# Side chains at a nanobody interface with barrier-to-autointegration factor

The target is barrier-to-autointegration factor: MWLPRAGLSSIKMTTSQKHRDFVAEPMGEKPVGSLAGIGEVLGKKLEERGFDKAYVVLGQFLVLKKDEDLFREWLKDTCGANAKQSRDCFGCLREWCDAFL

The starting nanobody, numbered sequentially rather than by an antibody scheme, is: EVQLLESGGGEVQPGGSLRLSCAASGFTVETAVMSWYRQAPGKQREWVSTIREDKPPRYAESVKGRFTISRDNAKNTLYLQMSSLRAEDTAVYYCAKLQFVWIGGRLVLIEYWGQGTLVTVKP

Predicted structure:
């Protein structure tokens, strides 16, 4: 048939270890930097705006009704996230909610 | 007011079984997101399992296949059935209700914890 099924390494393994660690358990009081896509630079910018815990960002995600476009735009405007960073953070929160919320 | 009261801990041989109970009051277990955590001496508290309405239970990898979370809605009680116990399962086990609520337009995490029940797996 095709080599891509086995060689298309991206199909089912599109999430980082950081993503897998975050969604594996309740977030509790984890810092905002625990979210996939949120590194030290973005985390600091988010903390400066009052988003110091992952659950505070979850609050904004819920206010925006889990809408991908709205959330990613907000994240870009708030801390300067690029397309990959905002997509990763969105996906991380969505999967976490499906599992634990 | 919300209260959680664990029981069922004790000493057990390796490979043995125990069932922990958590009697809840002040809310309905059936519709809550309920969890078990544990804390071994000198270690951080770690997540064990979570159950919520109409979804499959979830388990930490270290206990998957050996522990089963359940509830009895008529008794408003949460359970943790533990089997194939190992020395590393020795810990104080806590029943928990972690709840997100909106207060003043902000999401707030509220944590309710029981006092814990000690499980000791003998060497």
């Amino acid at each position: 048939m095709w080599l891509p099924r086995a060689g298309l390494s991206s199909i089912k393994m599109t999430t980082s270890q950081k993503h897998r660690d975050f969604v594996a358990e309740p977030m509790g009081e984890k810092p905002v930097g625990s979210l996939a896509g949120i590194g030290e630079v973005l985390g600091k910018k988010l903390e400066e705006r009052g988003f110091d815990k992952a659950y505070v960002v979850l609050g904004q995600f819920l206010v925006l009704k889990k809408d991908e476009d709205l959330f990613r735009e907000w994240l870009k405007d708030t801390c300067g996230a690029n397309a990959k960073q905002s997509r990763d953070c969105f996906g991380c929160l969505r999967e976490w909610c499906d599992a634990f919320l | 007011e919300v209260q959680l009261l664990e029981s069922g801990g004790g000493e057990v041989q390796p490979g043995g079984s125990l069932r922990l109970s958590c009697a809840a009051s002040g809310f309905t277990v059936e519709t809550a997101v309920m969890s078990w955590y544990r804390q071994a001496p000198g270690k951080q508290r770690e997540w064990v399992s979570t159950i919520r309405e109409d979804k499959p239970p979830r388990y930490a990898e270290s206990v998957k296949g050996r522990f089963t979370i359940s509830r009895d809605n008529a008794k408003n009680t949460l359970y943790l059935q533990m089997s194939s116990l190992r020395a590393e399962d020795t810990a104080v086990y806590y029943c928990a209700k972690l709840q997100f609520v909106w207060i003043g337009g902000r999401l707030v995490l509220i944590e309710y914890w029981g006092q814990g029940t000690l499980v000791t797996v003998k060497p």

Every structure and every change in binding here is a computed prediction, with no measurement to confirm it.

## Round 1: T50E

The binder's T50, in CDR2, just grazes target P26 and F100. Is T50E harmful or helpful to the complex?

Very harmful, by prediction, and the starting design stays. The variant has no reliable modelled pose. Glutamate probably brings a charge against two nonpolar rings that cannot compensate for the water it loses.

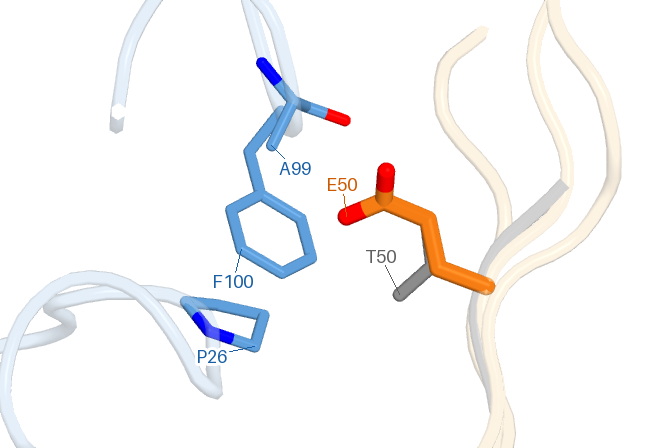
T50E overlaid on the earlier pose, with the old side chain gray, the new one orange, and target P26, A99 and F100 blue. Throughout, dashed lines are the polar contacts of just the one model drawn; some don't hold up in repeat predictions, and the text doesn't count them.

## Round 2: L107V

In CDR3, binder L107 rests against L58 and G59 on a target helix. What is the expected affinity change for L107V?

A large decrease, with no dependable placement on the target. Glycine leaves the helix surface open to a partner's side chain, and the shorter valine may not reach it.

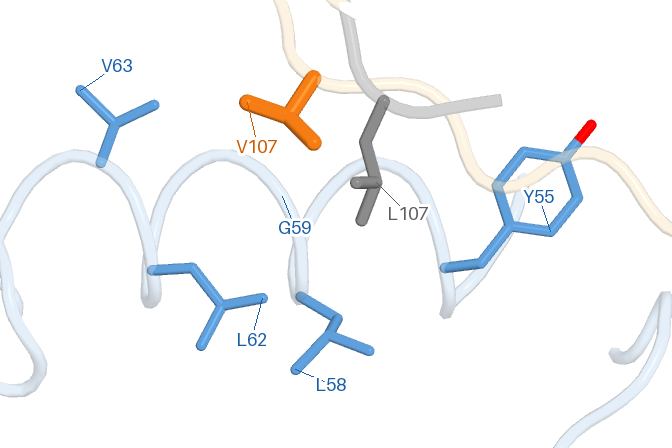
L107V beside target Y55, L58, G59, L62 and V63.

## Round 3: L109M

Binder L109, also in CDR3, lies against target G28 and Y55. Tighter or looser binding after L109M?

Much looser, the prediction says, and the pose becomes uncertain. Methionine is still hydrophobic but is unbranched and more flexible, which suggests that leucine's shape matters here.

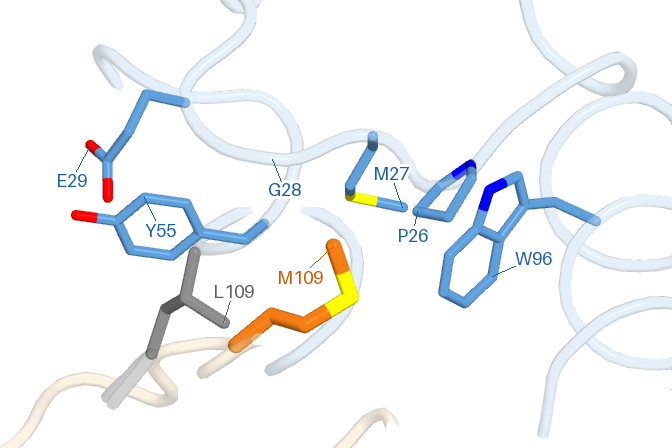
L109M with target residues including G28, Y55 and W96.

## Round 4: E111R

The binder's CDR3 residue E111 sits near target E29, two negative charges close together. True or false: E111R is predicted to bind less tightly than the best design so far.

True, it is expected to bind less tightly. Arginine could in principle turn repulsion into attraction, but no trustworthy pose emerges, and the contacts do not explain the loss.

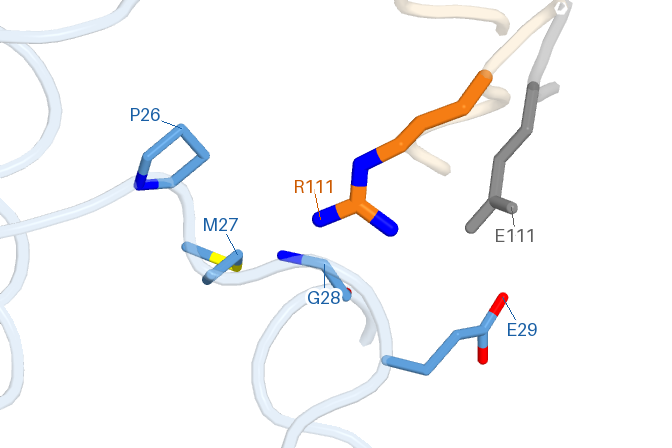
E111R overlaid on the earlier pose, near target P26, M27, G28 and E29.

## Round 5: L107F

Return to binder L107, which covers target L58 and G59. Does L107F strengthen the binder's hold?

No, predicted binding gets far weaker, and the model cannot settle on a pose. Both a smaller and a larger hydrophobic residue have now lost, so the site seems to select for fit.

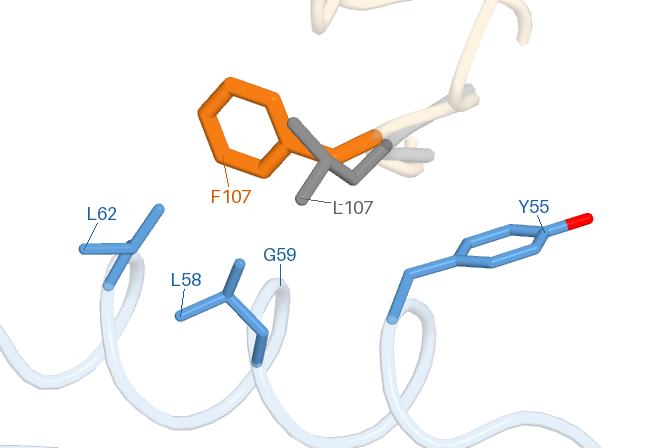
L107F beside target Y55, L58, G59 and L62.

## Round 6: L107Y

L107Y puts a ring with a hydroxyl where the binder's leucine meets target L58 and G59. How should it rank against the best design so far?

Far below it in predicted binding, with no clear pose. Tyrosine and phenylalanine share a broad, rigid ring, a likelier obstacle than the hydroxyl.

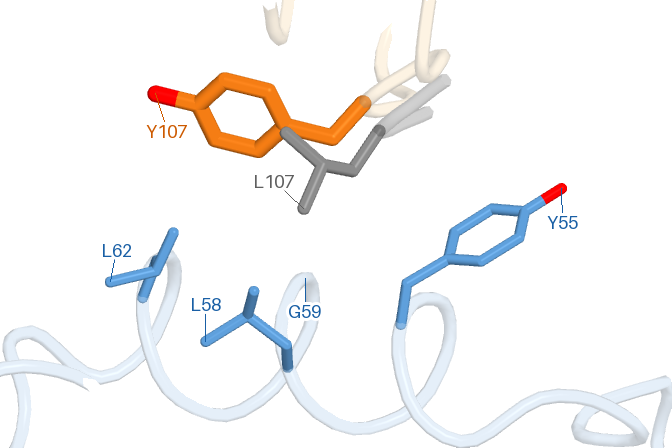
L107Y overlaid on the earlier pose, near target Y55, L58, G59 and L62.

## Round 7: I110Y

Binder I110 belongs to CDR3 but makes no lasting contact with the target. Does I110Y help or harm the complex?

It harms the modelled complex greatly, leaving the pose in doubt. No lost contact accounts for this; perhaps isoleucine supports the loop's shape.

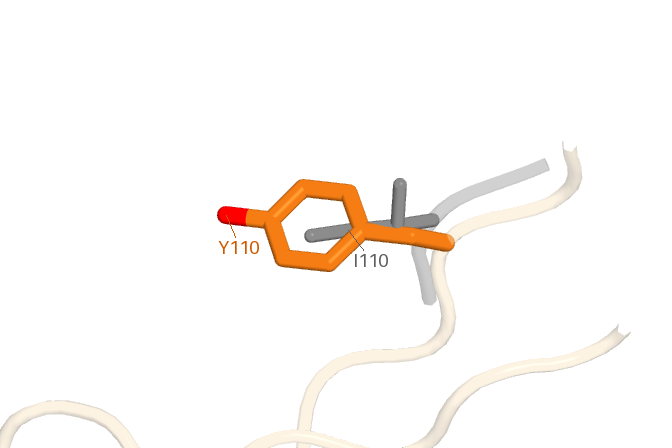
I110Y overlaid on the earlier pose, with no target residue close enough to draw.

## Round 8: R58W

The binder's R58, in CDR2, leans on target A99 and F100 at the end of a helix. What affinity change should we expect from R58W?

A large predicted decrease, and no reliable pose. Arginine can pack through its long, slender side chain, and the bulky tryptophan may be unable to lie the same way.

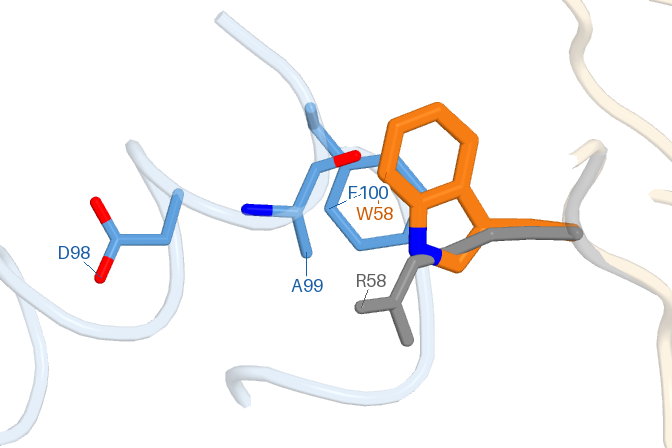
R58W overlaid on the earlier pose, near target D98, A99 and F100.

## Round 9: W102Y

Binder W102, in CDR3, spreads over target G59, L62 and V63. Is binding tighter or looser after W102Y?

Far looser, as computed, with the binder's placement unresolved. Tyrosine's single ring probably covers less of this nonpolar helix face than tryptophan's fused pair.

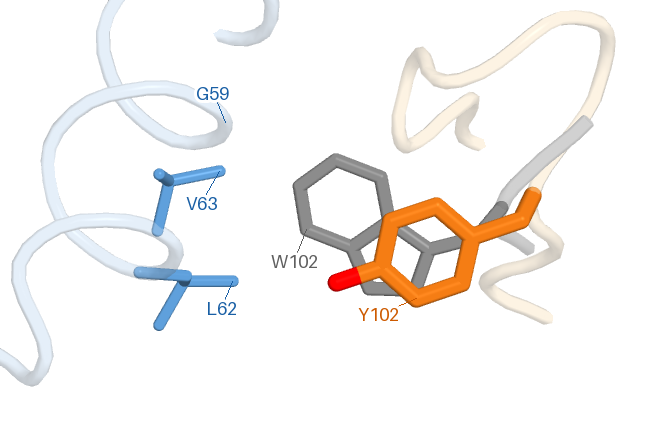
W102Y overlaid on the earlier pose, near target G59, L62 and V63.

## Round 10: L109E

L109E replaces the binder leucine that touches target G28 and Y55. True or false: this variant is expected to bind less tightly than the best design so far.

True, and by a wide predicted margin, without a credible pose. Beyond giving up leucine's shape, it likely puts a negative charge into a packed site near target E29.

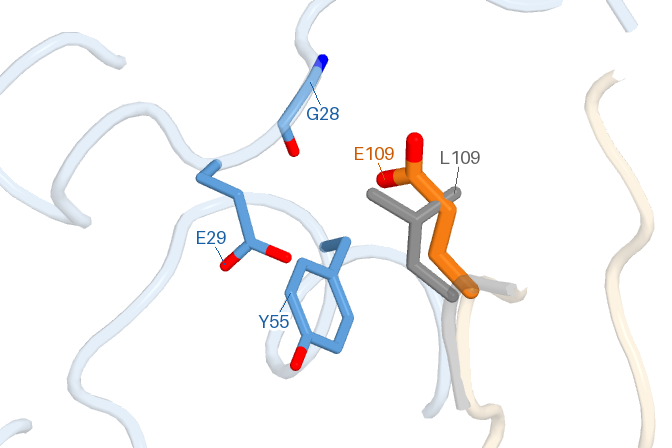
L109E overlaid on the earlier pose, near target G28, E29 and Y55.

## Round 11: R106P

Binder R106, in CDR3, only brushes target G50 and V56. Does R106P strengthen the grip on the target?

No, modelled binding is much weaker and the pose is unclear. Such light contacts hardly explain that. Proline restricts the backbone and may distort the loop next to binder L107.

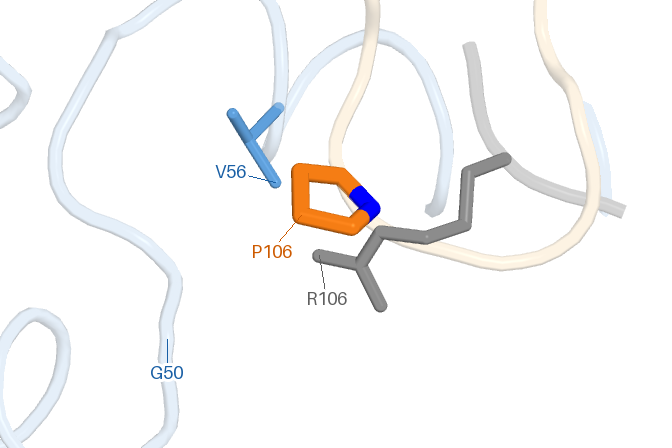
R106P overlaid on the earlier pose, near target G50 and V56.

## Round 12: V29F

Over in CDR1, binder V29 has no consistent contact with the target. Where should V29F rank against the best design so far?

Far above it in predicted binding, so V29F is carried forward. The phenylalanine makes no consistent target contact either, leaving the gain unexplained by contacts. It may pack within the nanobody and steady the loops.

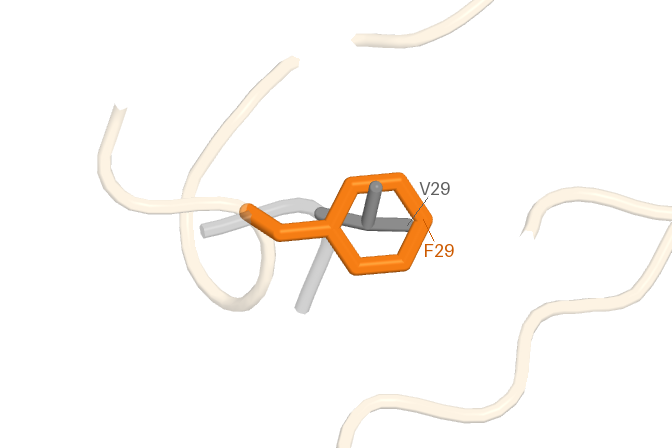
V29F, with no target residue close enough to draw.

## Round 13: T31I

Binder T31, in the same loop, also lacks a stable target contact. Added to V29F, is T31I harmful or helpful?

Harmful, by prediction, so threonine stays. Isoleucine gains no stable contact, and the interface offers no explanation. A small polar residue may simply suit this loop better.

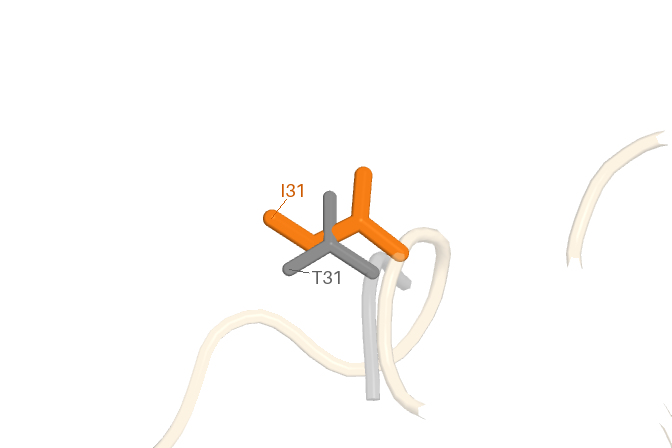
T31I, with no target residue near enough to show.

## Round 14: E111D

E111D shortens the binder's acidic side chain near target E29 while keeping its charge. What is the expected change in affinity?

A steep decrease, with no dependable pose. Since aspartate and arginine both lose, charge alone cannot be the explanation. Glutamate's length and charge together might help organize CDR3.

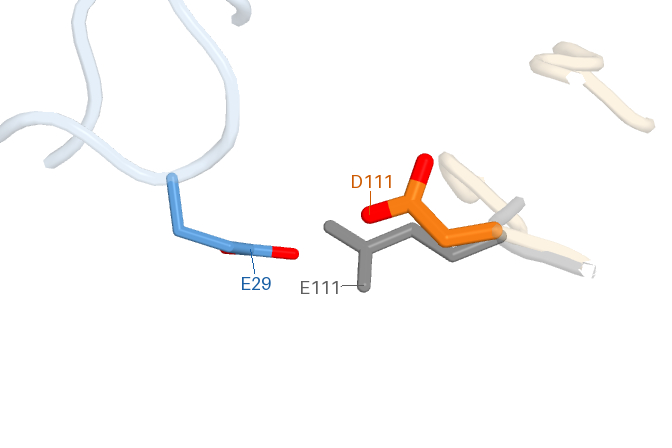
E111D overlaid on the earlier pose, near target E29.

## Round 15: F100L

The binder's own F100, in CDR3, nestles among target Y55, L58, W96 and L101. Tighter or looser after F100L?

Much looser in the prediction, and the pose is uncertain. Leucine probably fills this hydrophobic cluster less fully, and it has no ring to set against the target's aromatics.

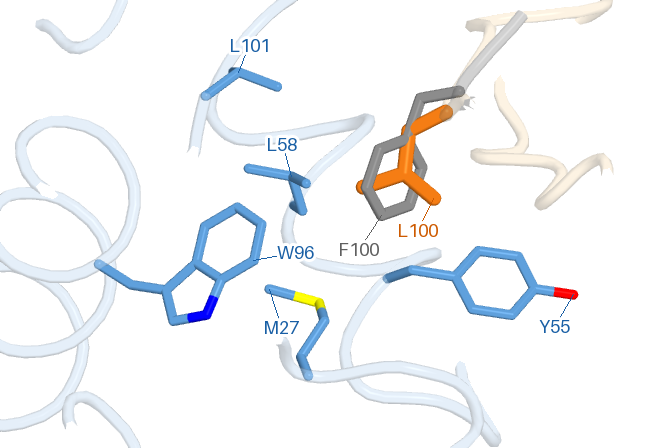
F100L overlaid on the earlier pose, among target M27, Y55, L58, W96 and L101.

## Round 16: R58K

R58K keeps a positive charge where the binder's arginine meets target A99 and F100. True or false: predicted binding is weaker than for the best design so far.

True, the computed binding is far weaker, with no settled pose. Charge is apparently not enough; arginine's reach and flat guanidinium group may be what fits.

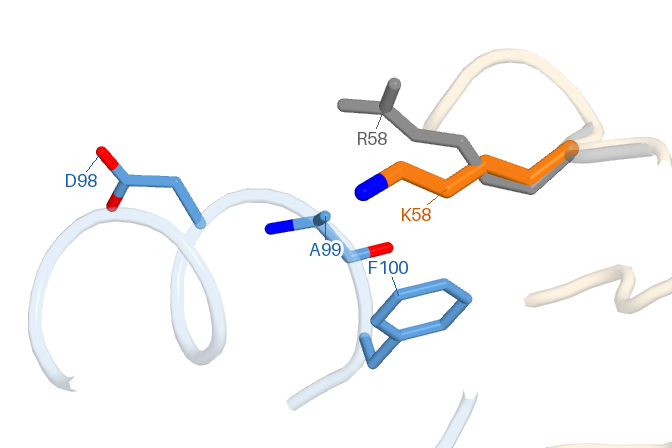
R58K overlaid on the earlier pose, near target D98, A99 and F100.

## Round 17: R58G

R58G removes that same binder side chain from beside target A99 and F100. Does it strengthen the binder's hold?

No, the predicted hold weakens sharply, and no reliable pose remains. Glycine offers no side chain to pack. Together with tryptophan and lysine, it points to a need for arginine's particular geometry.

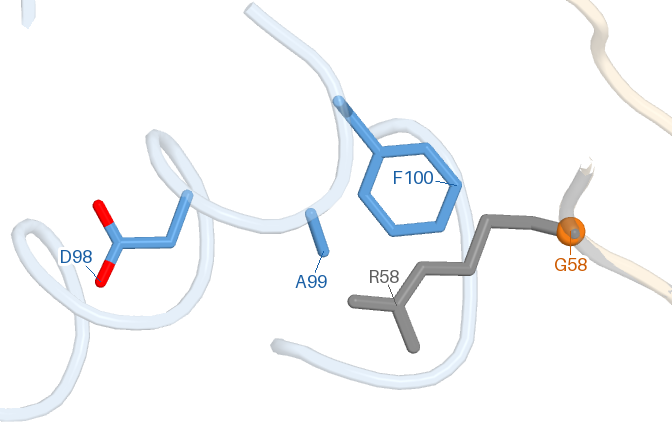
R58G overlaid on the earlier pose, near target D98, A99 and F100.

## Round 18: L98Q

Binder L98, near the start of CDR3, makes no persistent target contact. How should L98Q rank against the best design so far?

Above it in predicted binding, and the mutation is kept alongside V29F. Glutamine lightly touches target P26, which seems too little to explain the gain. A polar side chain may also sit more comfortably at the loop's base.

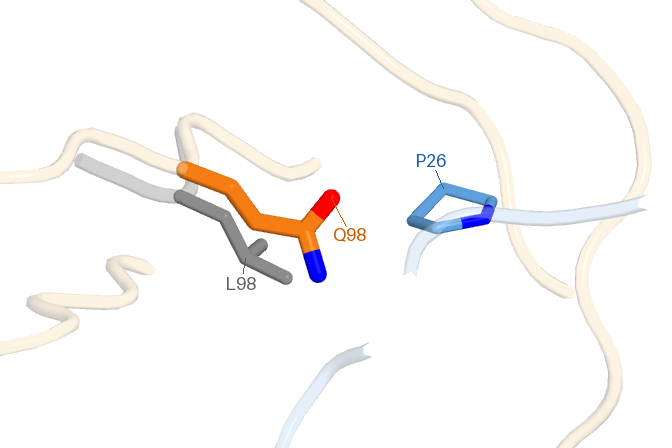
L98Q beside target P26.

## Round 19: L109I

Binder L109 still rests on target G28 and Y55, and L109I moves its branch point closer to the backbone. Is that helpful or harmful to the complex?

Very harmful, by prediction, so leucine stays. Isoleucine touches the same target residues, so the contacts alone do not reveal why. With methionine and glutamate also losing, leucine's exact shape is the likely requirement.

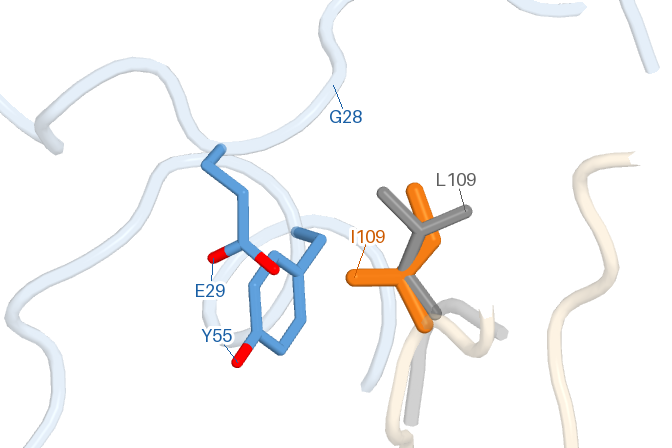
L109I beside target G28, E29 and Y55.

## What this target wants from a binder

The best design overall is V29F/L98Q, which has a confidently modelled interface and is predicted to bind far better than the start: EVQLLESGGGEVQPGGSLRLSCAASGFTFETAVMSWYRQAPGKQREWVSTIREDKPPRYAESVKGRFTISRDNAKNTLYLQMSSLRAEDTAVYYCAKQQFVWIGGRLVLIEYWGQGTLVTVKP

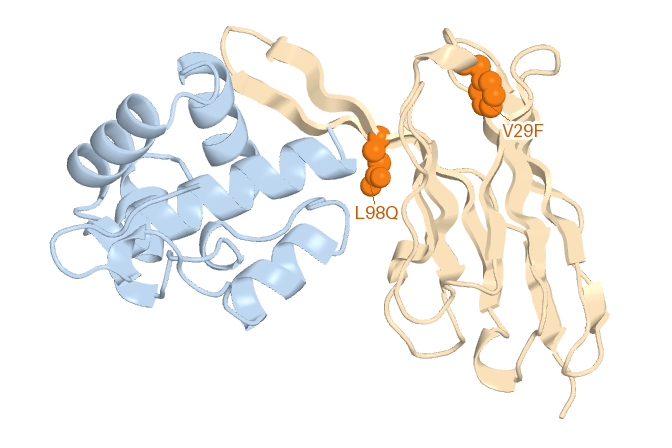
The final complex, with the target pale blue, the binder pale orange, and the V29F/L98Q side chains as orange spheres.

The predictions favor closely fitted hydrophobic side chains in the binder's CDR3. These are phenylalanine at 100 for the cluster around target Y55 and W96, tryptophan at 102 for target G59, L62 and V63, and leucines at 107 and 109 over target G59 and G28 respectively.

Around target F100, they favor arginine at binder position 58 and the small, uncharged threonine at 50, which packs against that ring in the final model. Binder W47 lies on target E25, P26 and F100, while binder R52 hydrogen-bonds to the backbone of target D98, A99 and L101, although neither binder position is varied here.

Away from the main contacts, the predictions prefer binder F29 and Q98, with T31, R106 and I110 retained, and also E111 despite the like charge nearby. They argue against acids at binder positions 50 and 109, aromatic rings at 107 and proline at 106. Even conservative swaps at the packed positions, such as leucine to isoleucine or arginine to lysine, carry a large predicted cost.